The target, a winged helix-turn-helix transcriptional regulator from an Actinomycetes bacterium: MGDPSRLRILELLRGEGELAVGDLVARLGLAQPKVSNHLACLRWCGFVASRREQRAVYYRIPDKRVVDMLGLAHALLEDNEEHVAACCRIEER

The starting antibody Fv: VH: QVQLQQSGPELVRPGASVKISCKASGYSVRYQSLNWVKQRPGQGLEWIGWIVIAYGSSKYNEKFKGKATLTVDKSSSTAFMQLSSLTSEDSAVYFCATSYGRALIYWGQGTTVTVSS VL: DIVMTQAAFSNPVTLGTSASISCRSSKSVLDSDGNNYLYWYLQRPGQSPQLLIYRASNRASGVPDRFSGSGSGTDFALRISRVEAEDVGVYYCGQGYEEPYTFGTGTKLELK

Folding the sequences together gives this model.
Amino acid sequence: MGDPSRLRILELLRGEGELAVGDLVARLGLAQPKVSNHLACLRWCGFVASRREQRAVYYRIPDKRVVDMLGLAHALLEDNEEHVAACCRIEER
Amino acid sequence: QVQLQQSGPELVRPGASVKISCKASGYSVRYQSLNWVKQRPGQGLEWIGWIVIAYGSSKYNEKFKGKATLTVDKSSSTAFMQLSSLTSEDSAVYFCATSYGRALIYWGQGTTVTVSS
Amino acid sequence: DIVMTQAAFSNPVTLGTSASISCRSSKSVLDSDGNNYLYWYLQRPGQSPQLLIYRASNRASGVPDRFSGSGSGTDFALRISRVEAEDVGVYYCGQGYEEPYTFGTGTKLELK
């Protein structure tokens, strides 16, 4: 989970639910082969699952623990928004 | 919980442009598609397009290309829609809404745009 | 584009009775996973639309069980048992099968 693009894929899937590769490409602005490679890695690790629908493959987060982990991270960032912003300003100086 | 607060009503002249806003609360909303929907009386609802606040990426219903321009201010978690070359056909209520599972779940309160000659 | 067709008005109903609202799509919205990407929304007077039913037959969170959706492919219905005063408004069907997402023109539910 060190690649920012993989985290962004998981965030989109959590936020929007199930998405096809084309949907992810449109939202991320990455090349389709790159998105497909990230999805293959995420599927291998069990972070996403896929289903085929005619001409498209749809991806979702199958494990509620992954959904909940992302939710906790977002809640923490939201609760500490003021302090996080101040920390960023210190770093910039 | 996701909350979407839209800017107030606009009264504008034909040929002008207008820019309306949709401010999203909650950290997670920046990673969701934020949709724009047009509502005219008797015409139902029309999907305009979506934008993702975190990435600035957007996609338009072909019908609205050239009419609507979607932008974001990431620091304020605010999305904008500019409508150009306004005509009476653009008089409508415009909604922003987040999607999940292809459904529009959380809706803003709507912004009324009135184009008056 | 998929055209969604609804009648402009339902038959006026008496409180406590049932109402049914129909929706037809110009193209099937049933995918190979068995889901119909058909959604029902209610817009009460002066309010934003509210999701009632997703994927044709599933009630959204907080929606009373007197609302039920049915149908498949191109023909769908929303049934409201025991109509209450707060059910007055305009009901829209929408499809999420393919972009551009499209909606019916709405069916107004009126009380006698």

Numbering runs sequentially along each chain; antibody residues are labeled VH or VL, and unlabeled residues belong to the target. In the starting model, VH covered the helix end at Gly15–Gly17 and the helical surfaces around Arg27 and His74, while VL met the strand carrying Arg51 and Glu53. All structures and outcomes here are predictions, with no affinity measurements behind them.

## Variant 1: VH Y27L

VH Tyr27 lay against His74, Leu77 and Glu78. The calculation disfavored leucine and produced no reliable pose. A smaller side chain may cover this helix less well than the ring did.

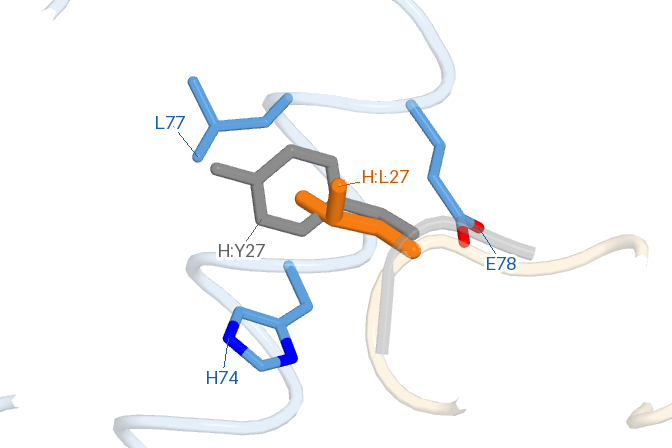
VH Y27L beside His74, Leu77 and Glu78, with the old side chain gray, the new one orange and target residues blue. Only one of the repeated predictions is pictured each time, with dashes for its possible hydrogen bonds; the text goes by what most predictions agree on, which may be fewer bonds.

## Variant 2: VH S28V, VL S32N

VH Ser28 hydrogen-bonded to Arg14 and His74, while VL Ser32 only grazed Arg52, Glu53 and Gln54. The pair was disfavored and could not be placed confidently. Valine lacks serine's hydrogen-bonding hydroxyl, though either mutation could be responsible.

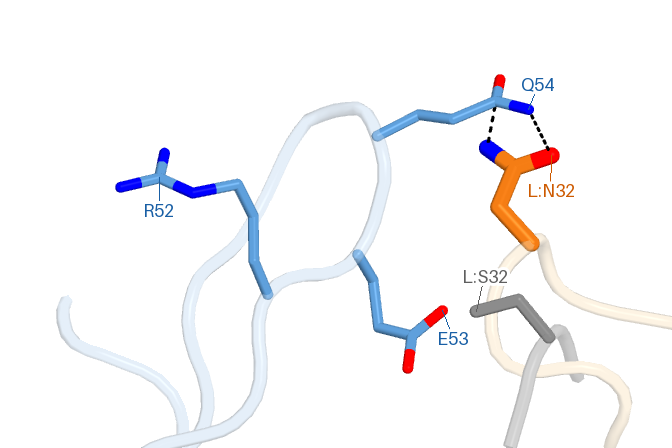
VL S32N near Arg52, Glu53 and Gln54.

## Variant 3: VH Y100N

VH Tyr100 rested on Gly15, Glu16 and Gly17. Asparagine was strongly disfavored, with no dependable pose. Glycines leave the backbone exposed, and a flat ring probably suits that surface better than a short amide.

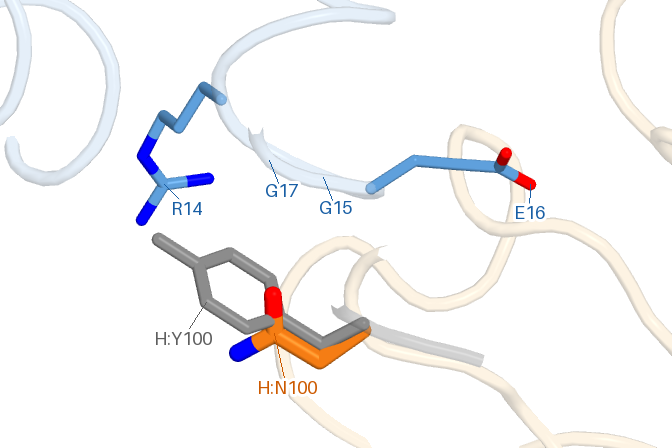
VH Y100N, overlaid on the parent's pose, with Arg14, Gly15, Glu16 and Gly17.

## Variant 4: VH G101N, VL D31E

VH Gly101 shared a backbone hydrogen bond with Glu16. VL Asp31 formed a salt bridge with Arg51 but also sat against the like-charged Glu53. Favored by the calculation, this variant became the parent sequence.

VH Asn101 kept the backbone bond and added one to the backbone of Glu18. VL Glu31 lost the Arg51 bridge, while VL Ser32 gained a hydrogen bond to Glu53. The new bonds may have outweighed the loss.

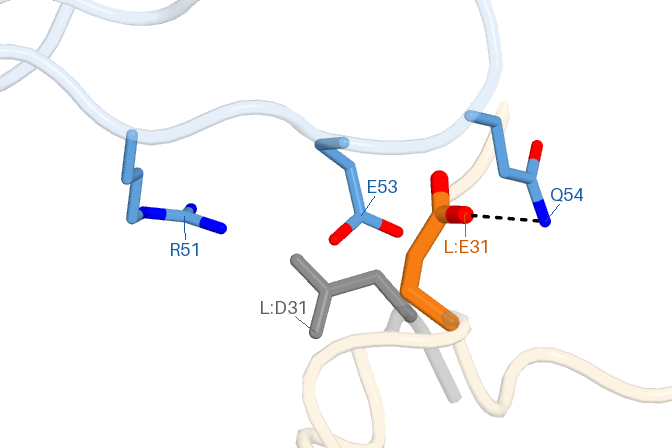
VL D31E with Arg51, Glu53 and Gln54.

## Variant 5: VH S33D, VL D33F

VH Ser33 hydrogen-bonded to Glu16 and Arg27, and VL Asp33 paired with the positive charge of Arg51. The calculation strongly disfavored the variant, leaving its pose uncertain. Plausibly, the new aspartate repelled Glu16, while phenylalanine could not replace the salt bridge.

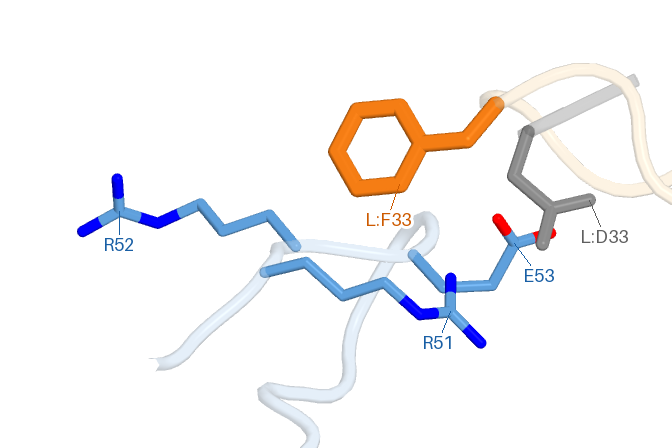
VL D33F beside Arg51, Arg52 and Glu53.

## Variant 6: VH Y31G, VH W50I

VH Tyr31 touched Glu11 and His74, and VH Trp50 covered Ala26 and Arg27. Removing both rings was disfavored. The replacements only skimmed the target, and VH Tyr27 lost its packing too. New contacts elsewhere, including VH Arg30 against His74, apparently did not compensate.

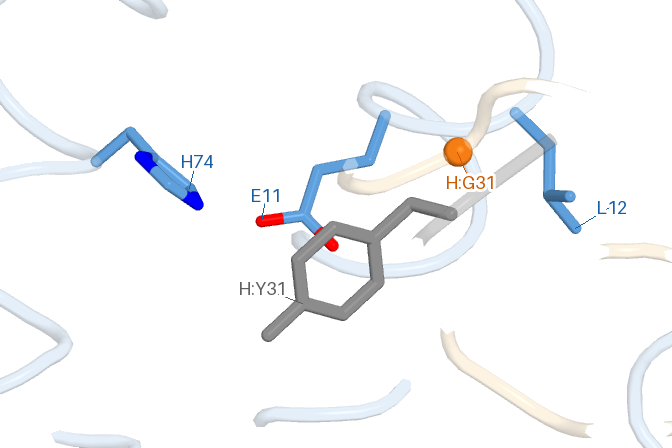
VH Y31G near Glu11, Leu12 and His74.

## Variant 7: VH Y31I, VH S57N, VH S99T

VH Tyr31 contacted Glu11 and His74, VH Ser57 hydrogen-bonded to the Arg27 backbone, and VH Ser99 brushed Gly15 and Glu16. The calculation favored the trio, and all three entered the parent sequence.

VH Asn57 bonded to the backbones of both Arg27 and Leu28. VH Ile31 retained the Glu11 contact, VH Thr99 stayed peripheral, and VH Gln32 lost its hydrogen bond to Gly15. Asparagine's longer reach may have helped, since helix ends expose free carbonyls, but it was not tested alone.

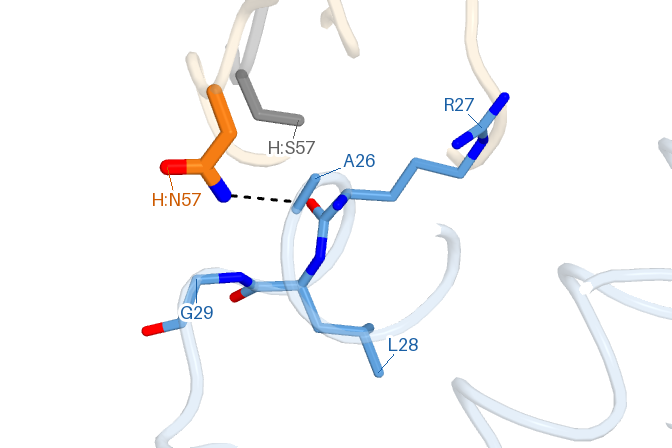
VH S57N with Ala26, Arg27, Leu28 and Gly29.

## Variant 8: VH Y100W, VL D33S

VH Tyr100 covered Gly15–Gly17, and VL Asp33 bridged to Arg51. This combination was disfavored. Tryptophan made only glancing contact, and VH Asn101 lost its bond to Glu18, suggesting that the larger ring fitted poorly. VL Ser33 still touched Arg51 but offered no complementary charge.

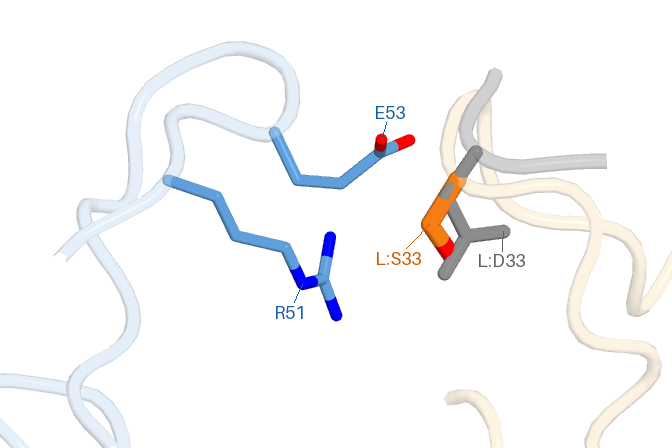
VL D33S beside Arg51 and Glu53.

## Variant 9: VL D33Y

Here VL Asp33, salt-bridged to Arg51 and close to Glu53, was changed alone. The calculation strongly disfavored tyrosine. The ring lay against Arg51, and VL Glu31 switched its own salt bridge from Arg55 to Arg51. A small acid at VL 33 therefore seems to matter more than simple contact, even with Glu53 nearby.

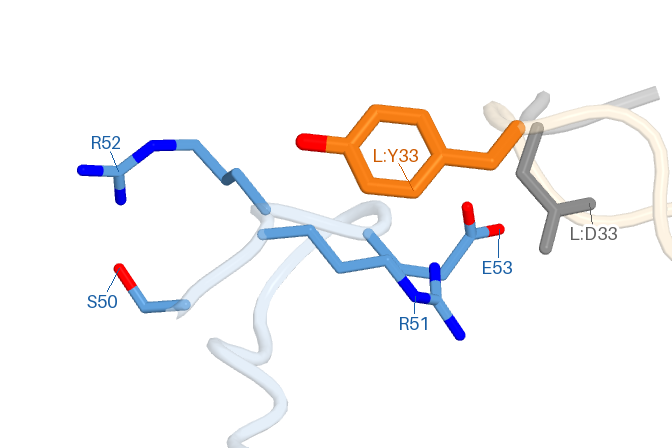
VL D33Y with Ser50, Arg51, Arg52 and Glu53.

## Variant 10: VH S28F, VH Y55F, VL Y97L

In this parent, VH Ser28 lightly touched Arg14, His74 and Glu78. VH Tyr55 leaned on Arg8 and Leu28, and VL Tyr97 bonded through its backbone to Arg55. Together the mutations were strongly disfavored, and no trustworthy pose emerged. Crowding at VH 28 is possible, but the cause remains unresolved.

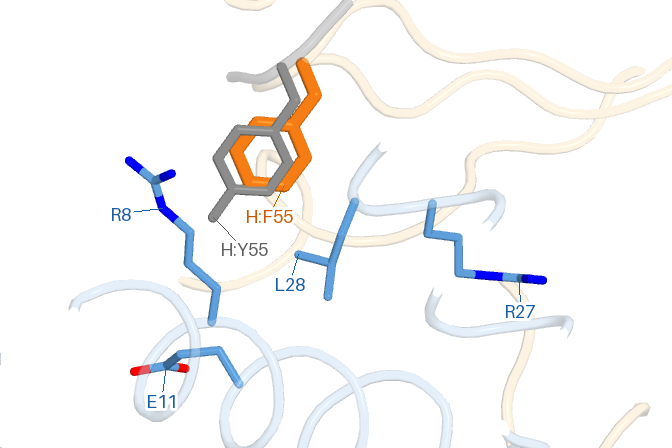
VH Y55F among Arg8, Glu11, Arg27 and Leu28.

## Variant 11: VH I31K

VH Ile31 sat against Glu11. Lysine was favored and joined the parent sequence. It preserved the contact and added a salt bridge to Glu11, so a long side chain with a positive tip probably suits this acidic spot.

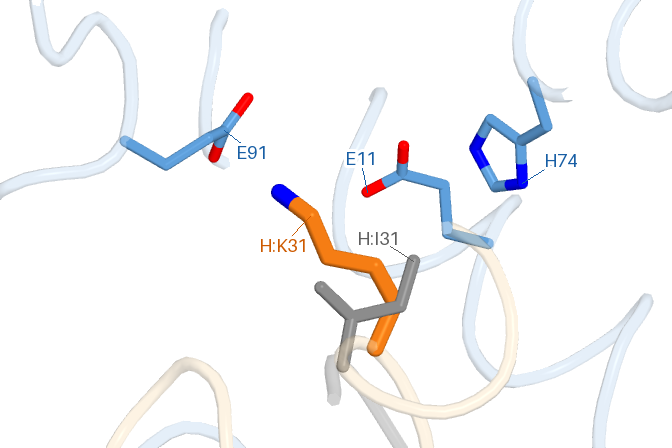
VH I31K with Glu11, His74 and Glu91.

## Variant 12: VH S28D, VL Y97L

VH Ser28 was again hydrogen-bonded to Arg14 and His74, while VL Tyr97 just reached Gln54. The calculation disfavored the pair. VH Asp28 gained a salt bridge to Arg14 and still bonded to His74, whereas VL Leu97 made no consistent target contact. These contacts do not readily explain the result.

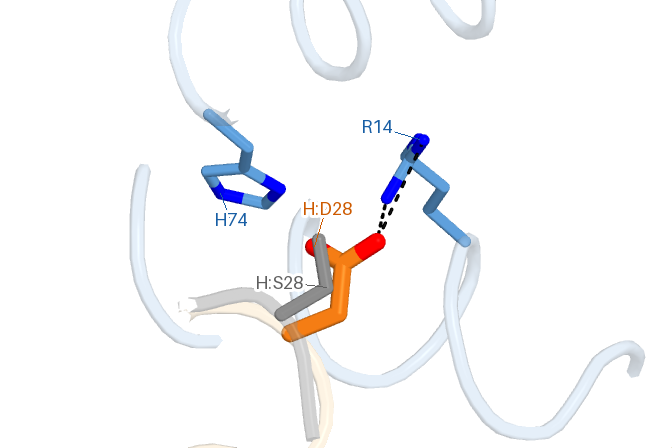
VH S28D beside Arg14 and His74.

## Variant 13: VH G26S, VH T99S

Both residues were marginal, VH Gly26 near Glu78 and VH Thr99 near Gly15 and Glu16. The variant was favored and became the parent sequence, restoring the original serine at VH 99.

Neither serine made closer contact. VH Gln32 regained its bond to the Gly15 backbone, while VH Lys31 lost its salt bridge. Any benefit was probably indirect, perhaps through loop shape.

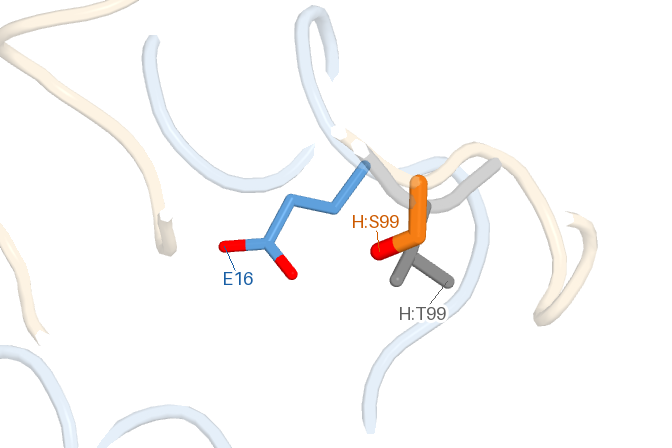
VH T99S near Glu16.

## Variant 14: VH K31F, VL E31S

VH Lys31 rested on Glu11, and VL Glu31 lay against Glu53 while bridging to Arg55. Replacing both charges was strongly disfavored. Phenylalanine contacted Glu11 and His74, and serine hydrogen-bonded to Glu53. However, the Arg55 bridge disappeared, as did the bonds from VH Ser28 to Arg14 and His74, and those losses may have dominated.

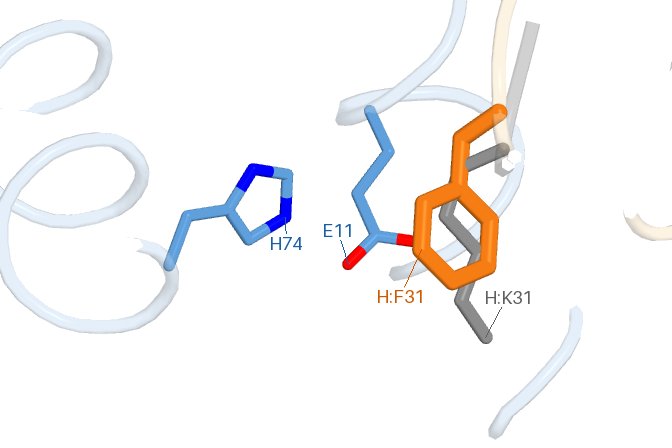
VH K31F with Glu11 and His74.

## Variant 15: VH K31T, VH Q32N, VH Y55E

VH Lys31 touched Glu11, VH Gln32 bonded to the Gly15 backbone, and VH Tyr55 lay on Arg8 and Leu28. The calculation strongly disfavored this set.

VH Thr31 still touched Glu11, but the shorter VH Asn32 lacked the Gly15 bond, and VH Glu55 traded ring packing for a salt bridge to Arg8. VH Ser28 lost its hydrogen bonds, and VH Asn57 its bond to Leu28. The new charge pair seemingly could not offset so much.

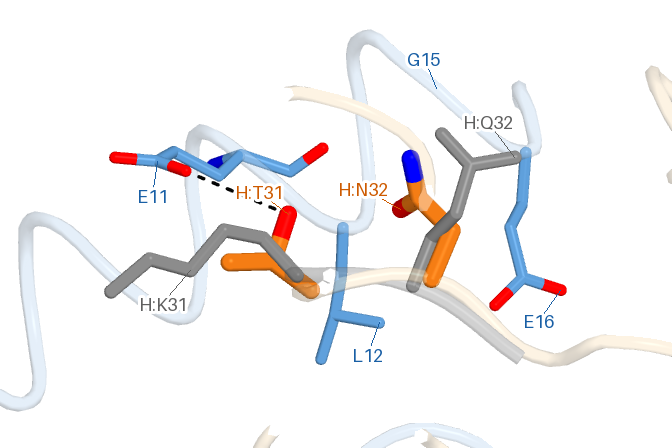
VH Q32N and VH K31T with Glu11, Leu12, Gly15 and Glu16.

## The resulting design

The best design overall was variant 13: VH: QVQLQQSGPELVRPGASVKISCKASSYSVRKQSLNWVKQRPGQGLEWIGWIVIAYGNSKYNEKFKGKATLTVDKSSSTAFMQLSSLTSEDSAVYFCATSYNRALIYWGQGTTVTVSS VL: DIVMTQAAFSNPVTLGTSASISCRSSKSVLESDGNNYLYWYLQRPGQSPQLLIYRASNRASGVPDRFSGSGSGTDFALRISRVEAEDVGVYYCGQGYEEPYTFGTGTKLELK

It carried VH G26S, Y31K, S57N and G101N, plus VL D31E. The calculation strongly favored it over the start and modelled its interface with confidence.

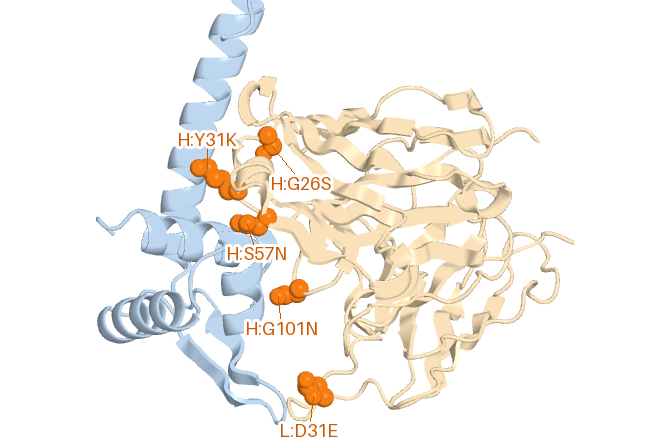
The final complex, with the target pale blue, the binder pale orange and side chains that differ from the start as orange spheres.

## What this target wants

The predictions favor tyrosine at VH 100, over Gly15–Gly17, and at VH 27, against the His74 helix. They also favor aspartate at VL 33 facing Arg51, and lysine over isoleucine at VH 31 beside Glu11, although the lysine's salt bridge did not persist. Single mutations support each of these choices.

With less certainty, because the changes came in groups, they favor side chains that hydrogen-bond to the target's backbone: VH Gln32, Asn57 and Asn101. The same caution applies to keeping serines at VH 28 and 33, rings at VH 50 and 55, and glutamate at VL 31 near Arg55.

The changes to avoid, by these predictions, are resizing the key tyrosines, removing the VL acids, and gaining a salt bridge at the expense of existing packing and hydrogen bonds.